# Design review of a nanobody against the methyltransferase RlmB

## The starting design and its site

The target was the 23S rRNA (guanosine-2'-O-)-methyltransferase RlmB, and the binder was a nanobody of 124 residues. All structures and binding outcomes described here were computed rather than measured.

Target sequence: MSEQIYGIHAVNSILTHSPERLIEVFVLKGREDKRLQPLLNELYSLGIGVQFVNRQTLDKKADGEVHQGVIARVQAAKELNENDLDEILANKQNPLLLVLDGVTDPHNLGACLRTADAAGAVAVIVPKDKSAQLTSIARKVACGAAETVPLIRVTNLSRTLRDLQQNHNIWVVGTAGEATETIYQSKLTGPLALVMGAEGEGMRRLTREHCDQLISIPMAGSVSSLNVSVATGVCLFEIVRQRLGS

Starting nanobody: QVQLVESGGGLVQAGGSLRLSCAASGFTYDDRVMAWFRRAPGKEREFVAAIGYPPELTYYTDSVKGRFTISRDHAKNTVSLQMNSLRPEDTAVYYCARLKYWDRVFTEELVAYWGQGTRVTVSA

Predicted starting complex, target first:
Amino acid sequence: MSEQIYGIHAVNSILTHSPERLIEVFVLKGREDKRLQPLLNELYSLGIGVQFVNRQTLDKKADGEVHQGVIARVQAAKELNENDLDEILANKQNPLLLVLDGVTDPHNLGACLRTADAAGAVAVIVPKDKSAQLTSIARKVACGAAETVPLIRVTNLSRTLRDLQQNHNIWVVGTAGEATETIYQSKLTGPLALVMGAEGEGMRRLTREHCDQLISIPMAGSVSSLNVSVATGVCLFEIVRQRLGS
Amino acid sequence: QVQLVESGGGLVQAGGSLRLSCAASGFTYDDRVMAWFRRAPGKEREFVAAIGYPPELTYYTDSVKGRFTISRDHAKNTVSLQMNSLRPEDTAVYYCARLKYWDRVFTEELVAYWGQGTRVTVSA
Repeated sequence: MSEQIYGIHAVNSILTHSPERLIEVFVLKGREDKRLQPLLNELYSLGIGVQFVNRQTLDKKADGEVHQGVIARVQAAKELNENDLDEILANKQNPLLLVLDGVTDPHNLGACLRTADAAGAVAVIVPKDKSAQLTSIARKVACGAAETVPLIRVTNLSRTLRDLQQNHNIWVVGTAGEATETIYQSKLTGPLALVMGAEGEGMRRLTREHCDQLISIPMAGSVSSLNVSVATGVCLFEIVRQRLGS
Repeated sequence: QVQLVESGGGLVQAGGSLRLSCAASGFTYDDRVMAWFRRAPGKEREFVAAIGYPPELTYYTDSVKGRFTISRDHAKNTVSLQMNSLRPEDTAVYYCARLKYWDRVFTEELVAYWGQGTRVTVSA
């Protein structure tokens, strides 16, 4: 099966990380763009078909998506599930995973993927149901991270957390506003899965019950929670800070 | 049904050492956060030490830091408390406990399962 990818960043990410998936590329005729010339050179060197088309044709192909003068047809990525965890975690000495429970907004999914990539997470895990889809909006916000960080969709999140605990020796840390231990008081330097819940409501009860540890982000003002993508950044980069100091 | 069985208690002179052991059993058992509590005569039960899972997380009440060491043997599903430089005020019934999760305010509310206890008496 094939799918369409839109925009320079997304096409470059495919070209860098999964060039074998590229089938053909459509480029706006008659433009000079320094960002596109390296892309075109690499496409030619790989023997990938490039078609130059007018703007009307690109706009029609994009069907409302922002394309920046480039659209690629790619072989669809295989959807990852819980059975792929063993291989993803193989030979990882100190893995960091991000788990999102109840994140339904594609903007937040994309931002979390970008942050997970920047922090060096080996995977992002989400439940199949009641989770944001990897839409064009999510891919755009992710700035290429959707093509580099494994996104694993699982049927049963609680069972997956238990598998990480029992079979992979991963410490599961959830965020909760009522937790008495702050992230800054916590030792977070080993194999770890960080669990982030929906804004306001947090993690579902069963997900919370499978966390080995609960932590909070201290709040000085009147608000009691942060946007989930911001909270993820705070938590992941405190973990990174601790890992760099060891 | 989860069962926690302590052993290694007894009578010892001040300055001596004892090693307590806690064996966990049950059908499907996962003892990721374990702790020791103690109850001295006439006092409430208090937290002594806790151990998490890799990286190995440990935490001790102030009065035992440097003297007691909590450890675990994954293969045997046992948790131990090595007690050195014992003092008469360490005299108590020591309880093994499985906690629901790791929280540095280690109160009895976190305890999912208690052991029966083992008595430690430290003579002057």

Residues are numbered sequentially along each chain, without an antibody numbering scheme.

The nanobody met the target with all three binding loops. In CDR1, Arg32 formed a salt bridge with target Asp212 and hydrogen bonded to the target backbone, while Val33 rested on target Trp171. In CDR2, Tyr53 and Leu57 lay against that same tryptophan, and Pro55 against target Gly190. CDR3 placed Tyr101 on target Leu214, Trp102 on target Trp171 and Gln213, and Asp103 and Arg104 along target Thr180, Glu181 and Gln185.

Each variant was made from the best design at that point, called the parent sequence.

## Around target Trp171 and Asp212

The first variant carried Gly52Asp in CDR2, where the glycine had only grazed target Trp171. Our model estimated that the mutation greatly diminished binding. No reliable pose emerged, but a plausible cause was the cost of putting a charged carboxylate beside an aromatic ring with little access to water.

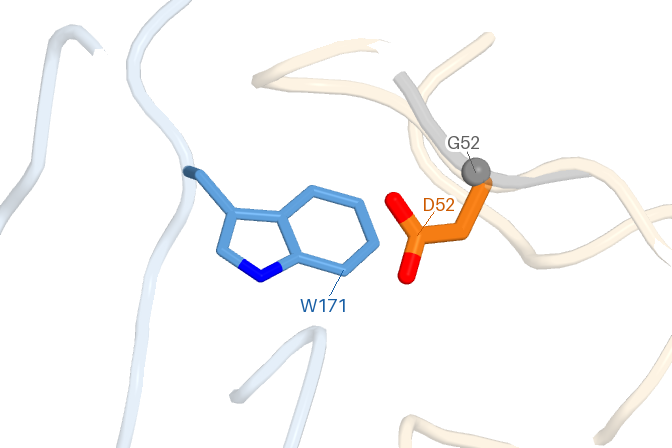
Gly52Asp overlaid on the parent's pose beside target Trp171, with the old side chain in gray, the new one in orange and the target in blue. Each close-up shows one of several predicted models, with close polar atoms joined by dashes; the discussion ignores those that don't recur across predictions.

Arg32Asn and Tyr101Arg came together. Arg32 had paired with target Asp212 and hydrogen bonded to the backbone of target Gln165 and Ile170, while Tyr101 had leaned on target Leu214. Probably, the pair left the nanobody binding much less tightly. The complex could not be modelled with confidence. Asparagine lacks arginine's reach and charge, which may have mattered, although the two mutations were not separated.

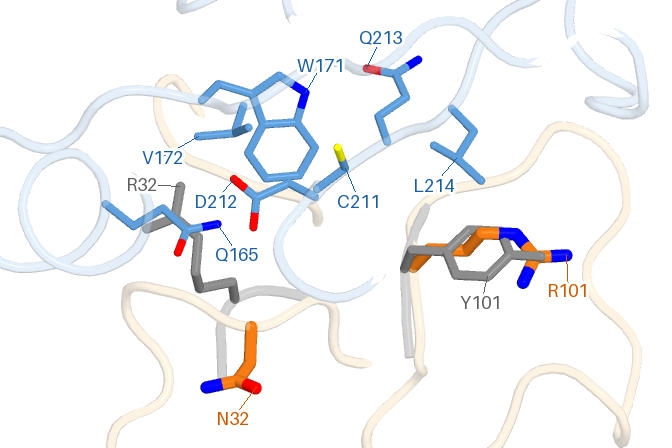
Arg32Asn and Tyr101Arg overlaid on the parent's pose, near target Gln165, Trp171, Asp212 and Leu214.

Val33Asn replaced the CDR1 valine that sat against target Trp171. Versus the parent sequence, this variant was predicted to bind worse. Its contacts were uncertain, though a polar amide may have been a poorer partner for the ring than valine's methyl groups in this setting.

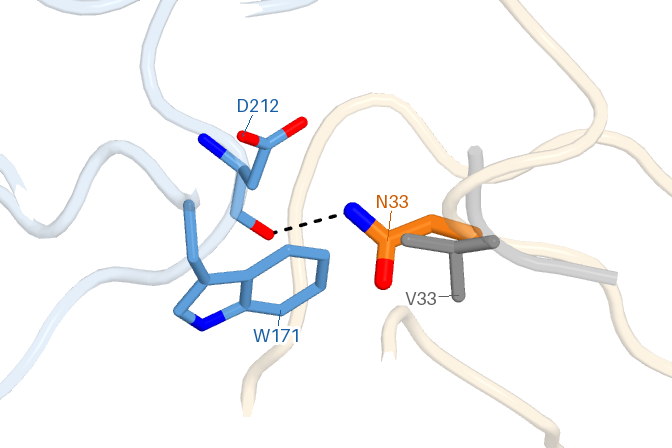
Val33Asn with target Trp171 and Asp212.

Pro55Arg changed the CDR2 proline lying on target Gly190. Following the mutation, the modelled complex showed impaired binding. There was no dependable placement for the arginine, and its long, charged side chain may have fitted poorly against this target loop.

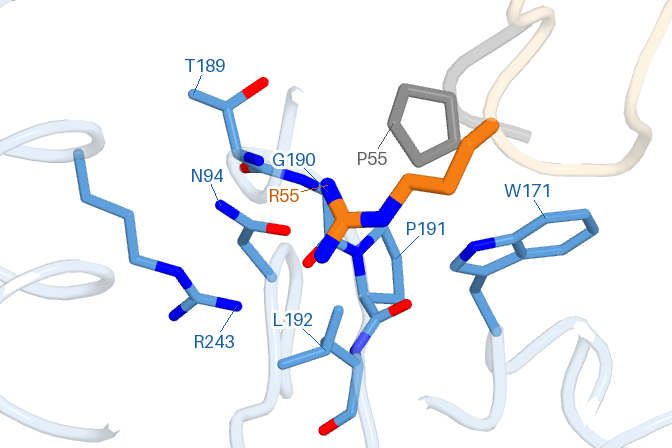
Pro55Arg overlaid on the parent's pose, near target Trp171, Thr189, Gly190, Pro191 and Arg243.

## CDR3 and its neighbouring loops

Lys100Asn altered a CDR3 residue that only brushed target Cys211. Our model estimated that this diminished binding. It gave no trustworthy pose, and so faint an original contact did not explain the loss.

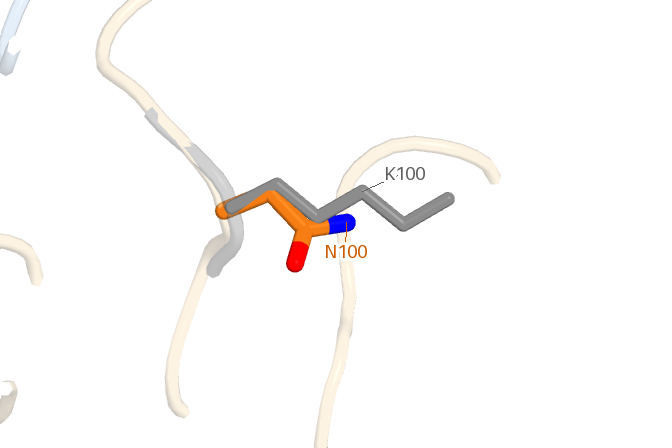
Lys100Asn, with no target residue near enough to be drawn.

Trp102His changed the residue that lay against target Trp171 and Gln213 and made a backbone-to-backbone hydrogen bond with target Asp212. The mutation probably left the nanobody binding far less tightly, and its position on the target was unresolved. Histidine can make the same backbone bond, so the likelier loss was the broad indole surface, which may also have held that backbone in place.

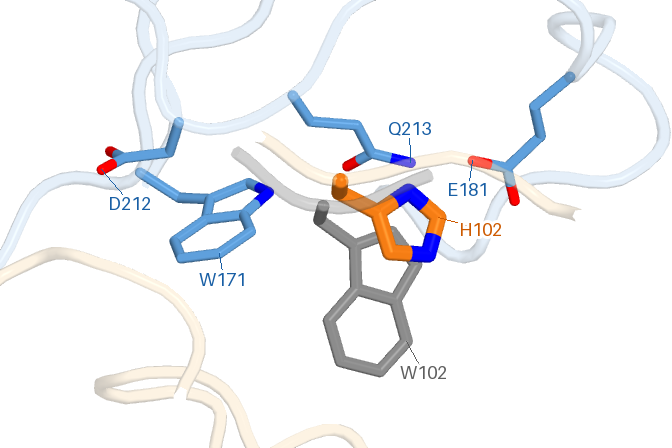
Trp102His overlaid on the parent's pose, with target Trp171, Glu181, Asp212 and Gln213.

Another variant combined Arg32Trp, Pro55Arg and Arg104Asn. Arg32 had supplied the salt bridge to target Asp212, Pro55 had met target Gly190, and Arg104 had lain along target Glu181 while bonding to the backbone of target Gln185. Versus the parent sequence, predicted binding was far worse, with no credible pose. Pro55Arg had already been unfavorable alone, and removing arginines from beside acidic target residues plausibly added to the cost.

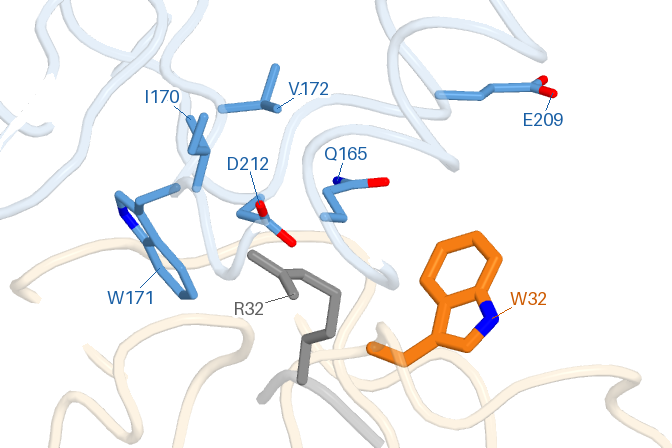
Arg32Trp among target residues including Gln165, Ile170, Trp171 and Asp212.

Pro55Phe and Trp102Asn replaced the proline on target Gly190 and the tryptophan on target Trp171 and Gln213. Following these mutations, the complex showed severely impaired binding in the prediction. New contacts could not be assigned. The result was consistent with a need for a large ring at binder position 102, but the phenylalanine's share was unknown.

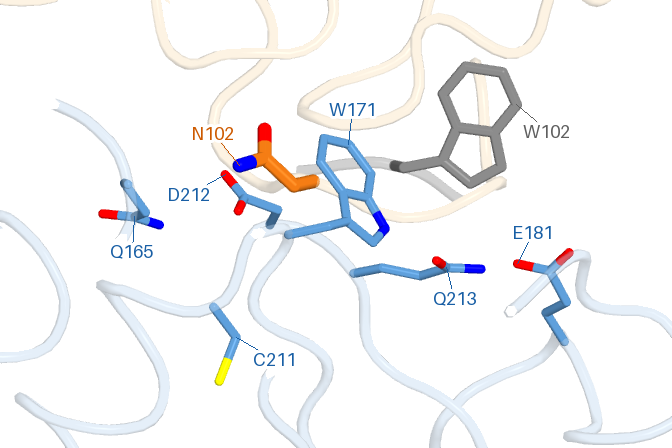
Trp102Asn overlaid on the parent's pose, near target Trp171, Asp212 and Gln213.

Val105Ala shortened a CDR3 side chain in marginal contact with target Thr180. Our model estimated that it boosted binding, and it was carried forward into the parent sequence. The alanine still only skimmed Thr180, but over in CDR2 the backbone of Glu56 gained a hydrogen bond to target Lys187. The smaller residue may have let the nanobody settle differently, since the local contact offered no explanation.

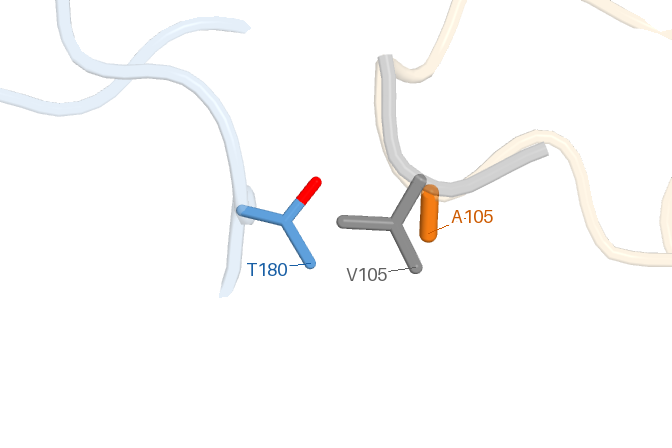
Val105Ala beside target Thr180.

## CDR1 and CDR3 across the target face

Arg32Gln was paired with Asp103Tyr. In the new parent sequence, Arg32 kept its salt bridge and hydrogen bonds and also lay against target Trp171, while Asp103 hydrogen bonded to target Thr180. Probably, these mutations left the nanobody holding the target much less tightly. No convincing pose was found. A neutral glutamine could not have kept the salt bridge, and the bulky tyrosine may also have interfered.

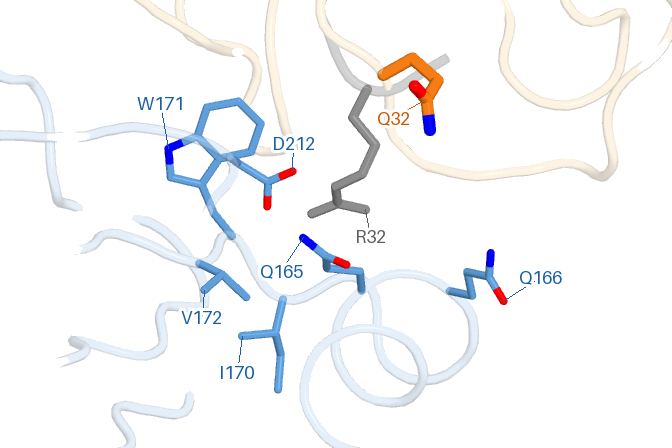
Arg32Gln overlaid on the parent's pose, near target Gln165, Ile170, Trp171 and Asp212.

Val33Asn was then tried on the background containing Ala105, where the valine still rested on target Trp171. Versus the parent sequence, it was expected to bind worse. Asn33 hydrogen bonded to the backbone of target Asp212, and binder Tyr101 regained a contact with target Leu214 that had lapsed in the parent. These gains apparently did not repay the lost nonpolar contact and the cost of drawing an amide out of water.

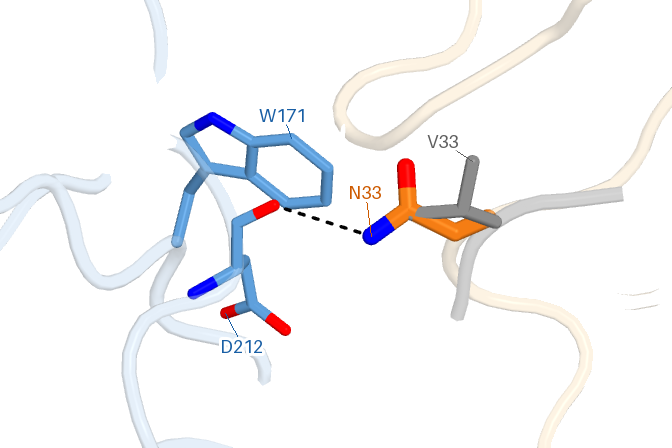
Val33Asn beside target Trp171 and Asp212.

Asp31Ile, Tyr101Leu and Ala112Asp were introduced at once. Neither Asp31 in CDR1 nor Ala112 in CDR3 had a lasting target contact, and Tyr101 now only grazed target Cys211 and Asp212. Following the three mutations, the computed complex showed improved binding, and all three joined the parent sequence.

Leu101 settled against target Leu214, and the backbone of binder Asp30 gained a hydrogen bond to target Gln166. Ile31 and Asp112 made no steady contact. Meanwhile, binder Val33 and Tyr53 loosened from target Trp171, and binder Glu56 lost its bond to target Lys187. The hydrophobic pairing of leucines was an attractive explanation, but no variant isolated it.

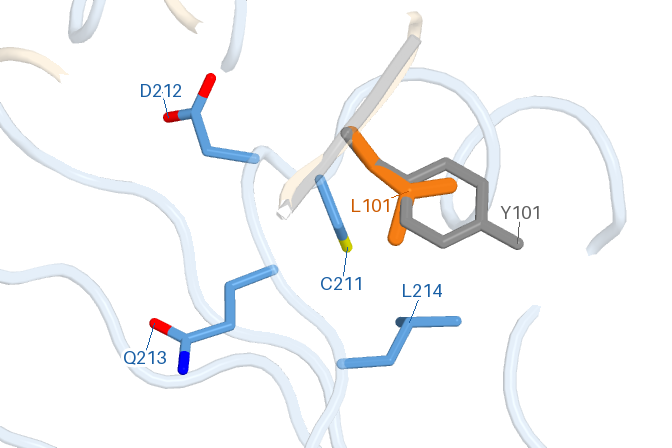
Tyr101Leu with target Cys211, Asp212, Gln213 and Leu214.

Tyr53Asp and Leu101Val changed a CDR2 tyrosine that by now scarcely reached target Trp171, and the CDR3 leucine on target Leu214. Our model estimated that the pair diminished binding. Asp53 lay against Trp171, and Val101 met target Asp212 instead of Leu214. Binder Trp102 and Arg104 gained hydrogen bonds to target Glu181 and Thr180 respectively, but Trp102 came off Trp171 and binder Tyr29 left target Arg162. Trading hydrophobic packing for polar contacts was a likely cause, though either mutation could have driven it.

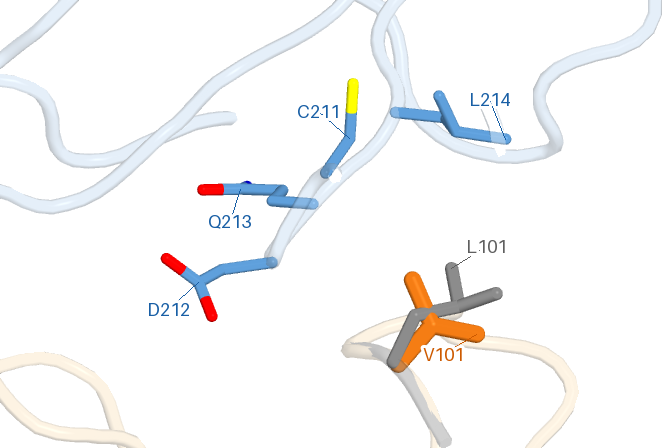
Leu101Val with target Cys211, Asp212, Gln213 and Leu214.

## The loops bordering target Trp171

Val33Tyr, Gly52Met and Arg104Asn spanned all three binder loops. Val33 had lightly touched target Trp171 and Asp212, Gly52 had skimmed Trp171, and Arg104 had formed a salt bridge with target Glu181. The combination probably left the nanobody binding far less tightly, and it could not be placed reliably. Two large side chains may have crowded the tryptophan, and asparagine could not have preserved the charge pair.

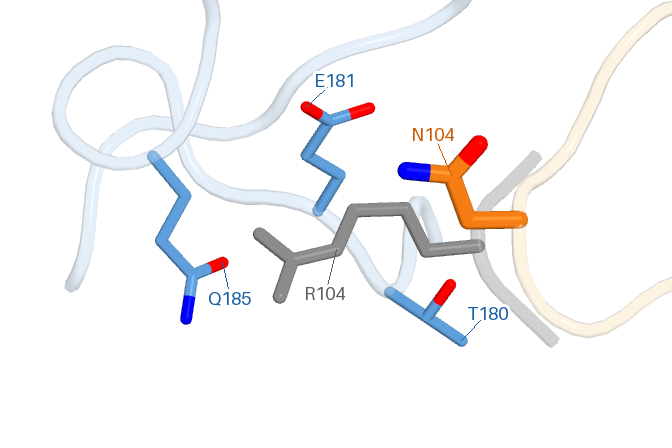
Arg104Asn with target Thr180, Glu181 and Gln185.

Arg32Lys kept the positive charge of the residue that paired with target Asp212, bonded to the backbone of target Gln165 and Ile170, and lay on target Trp171. Versus the parent sequence, the lysine variant was predicted to bind worse. Lys32 still rested on Gln165 and Trp171 but made neither the salt bridge nor the hydrogen bonds. Binder Tyr29 left target Arg162, and binder Asp30 lost its bond to target Gln166, although binder Val33 returned to Trp171 and the backbone of binder Arg104 bonded to target Thr180. Charge alone seemed insufficient, probably because arginine's flat guanidinium group can donate hydrogen bonds across a wider span.

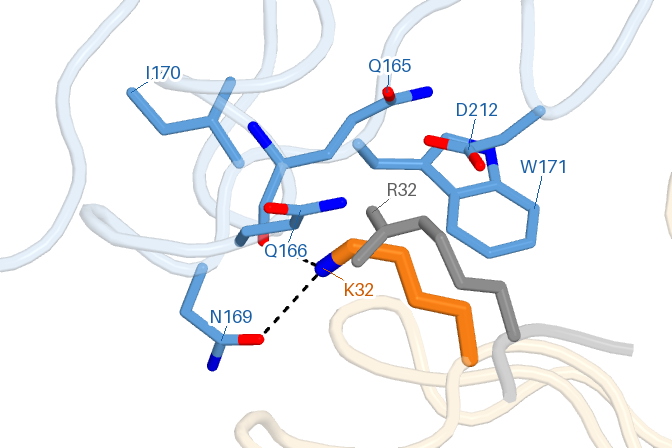
Arg32Lys among target residues including Gln165, Ile170, Trp171 and Asp212.

Val33Asn was revisited in the current parent sequence, whose valine made only glancing contact with target Trp171 and Asp212. Following the mutation, the modelled complex showed essentially unchanged binding, and the valine was retained. Asn33 lay against Trp171 and hydrogen bonded to the backbone of Asp212. Binder Pro54, Trp102 and Asp103 gained contacts with target Pro191, Glu181 and Thr180 respectively, while binder Tyr29, Asp30 and Arg32 gave up some of theirs. The substitution may have cost less here because the valine had little packing left to lose.

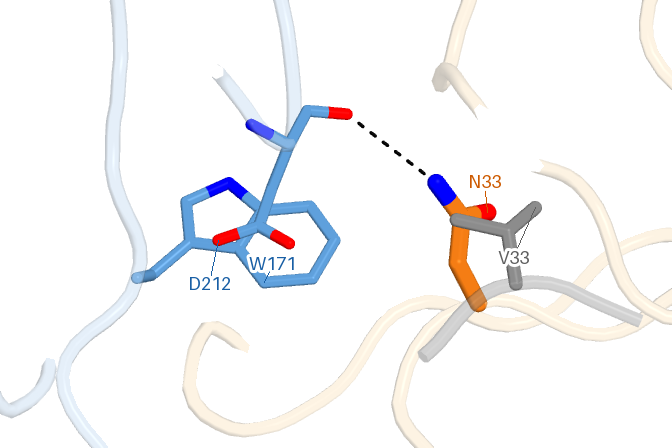
Val33Asn next to target Trp171 and Asp212.

Gly52Ala and Pro55Gln were combined in CDR2. The glycine had just reached target Trp171, and the proline now rested on it. Our model estimated that the pair boosted binding, and both mutations were kept. Ala52 and Gln55 each lay against Trp171, and the glutamine also hydrogen bonded to the backbone of target Lys187 and Thr189. Binder Glu56 recovered its backbone bond to Lys187, and binder Asp103 drew against target Thr180. A methyl group plausibly filled a small gap while the flexible, neutral amide reached the target loop, though their separate contributions were unknown.

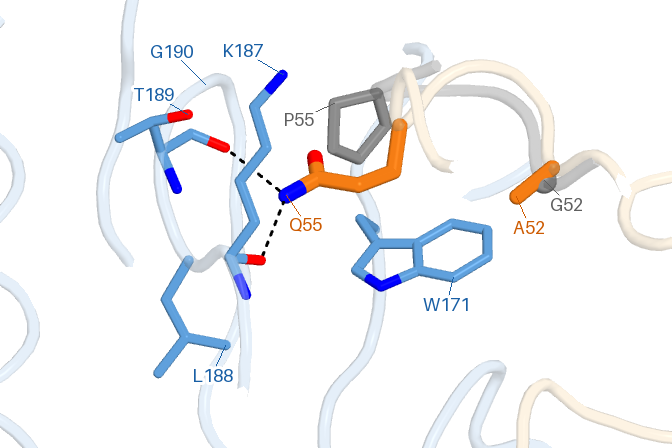
Pro55Gln and Gly52Ala with target Trp171, Lys187, Leu188, Thr189 and Gly190.

## The whole interface

That variant was the best design overall, with a confidently modelled interface and far better predicted binding than the start. It carried Asp31Ile, Gly52Ala, Pro55Gln, Tyr101Leu, Val105Ala and Ala112Asp.

Final nanobody: QVQLVESGGGLVQAGGSLRLSCAASGFTYDIRVMAWFRRAPGKEREFVAAIAYPQELTYYTDSVKGRFTISRDHAKNTVSLQMNSLRPEDTAVYYCARLKLWDRAFTEELVDYWGQGTRVTVSA

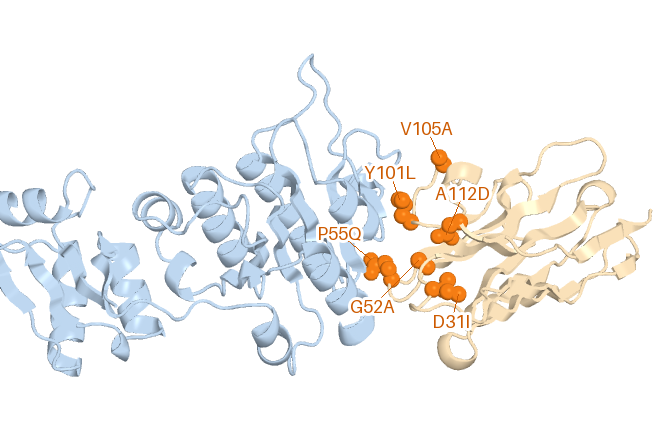
The final complex, with the target in pale blue, the nanobody in pale orange and side chains that differ from the start as orange spheres.

The predictions favored a binder that surrounded target Trp171 and hydrogen bonded to the nearby target backbone. Binder Arg32, Ala52, Pro54, Gln55, Leu57 and Trp102 all lay against that tryptophan in the final model. The clearest preferences were for arginine at binder position 32, linking target Asp212 with the backbone of target Gln165 and Ile170, and for tryptophan at 102. Even lysine and histidine, respectively, fell short.

In CDR2, the predictions favored a small, uncharged residue at 52 together with glutamine at 55. In CDR3, they favored alanine over valine at 105. Asp103 and Arg104 suited target Thr180 and Glu181, although they were only ever mutated alongside other positions. Leucine at binder position 101 was less certain, since it arrived in a group and was not among the final model's steady contacts.

The changes to avoid, by these predictions, were aspartate and possibly bulk at binder position 52, arginine at 55, and asparagine at 100. Asparagine at 33 was at best neutral even when it gained a hydrogen bond, which suggests weighing any new polar contact on this surface against the packing it displaces.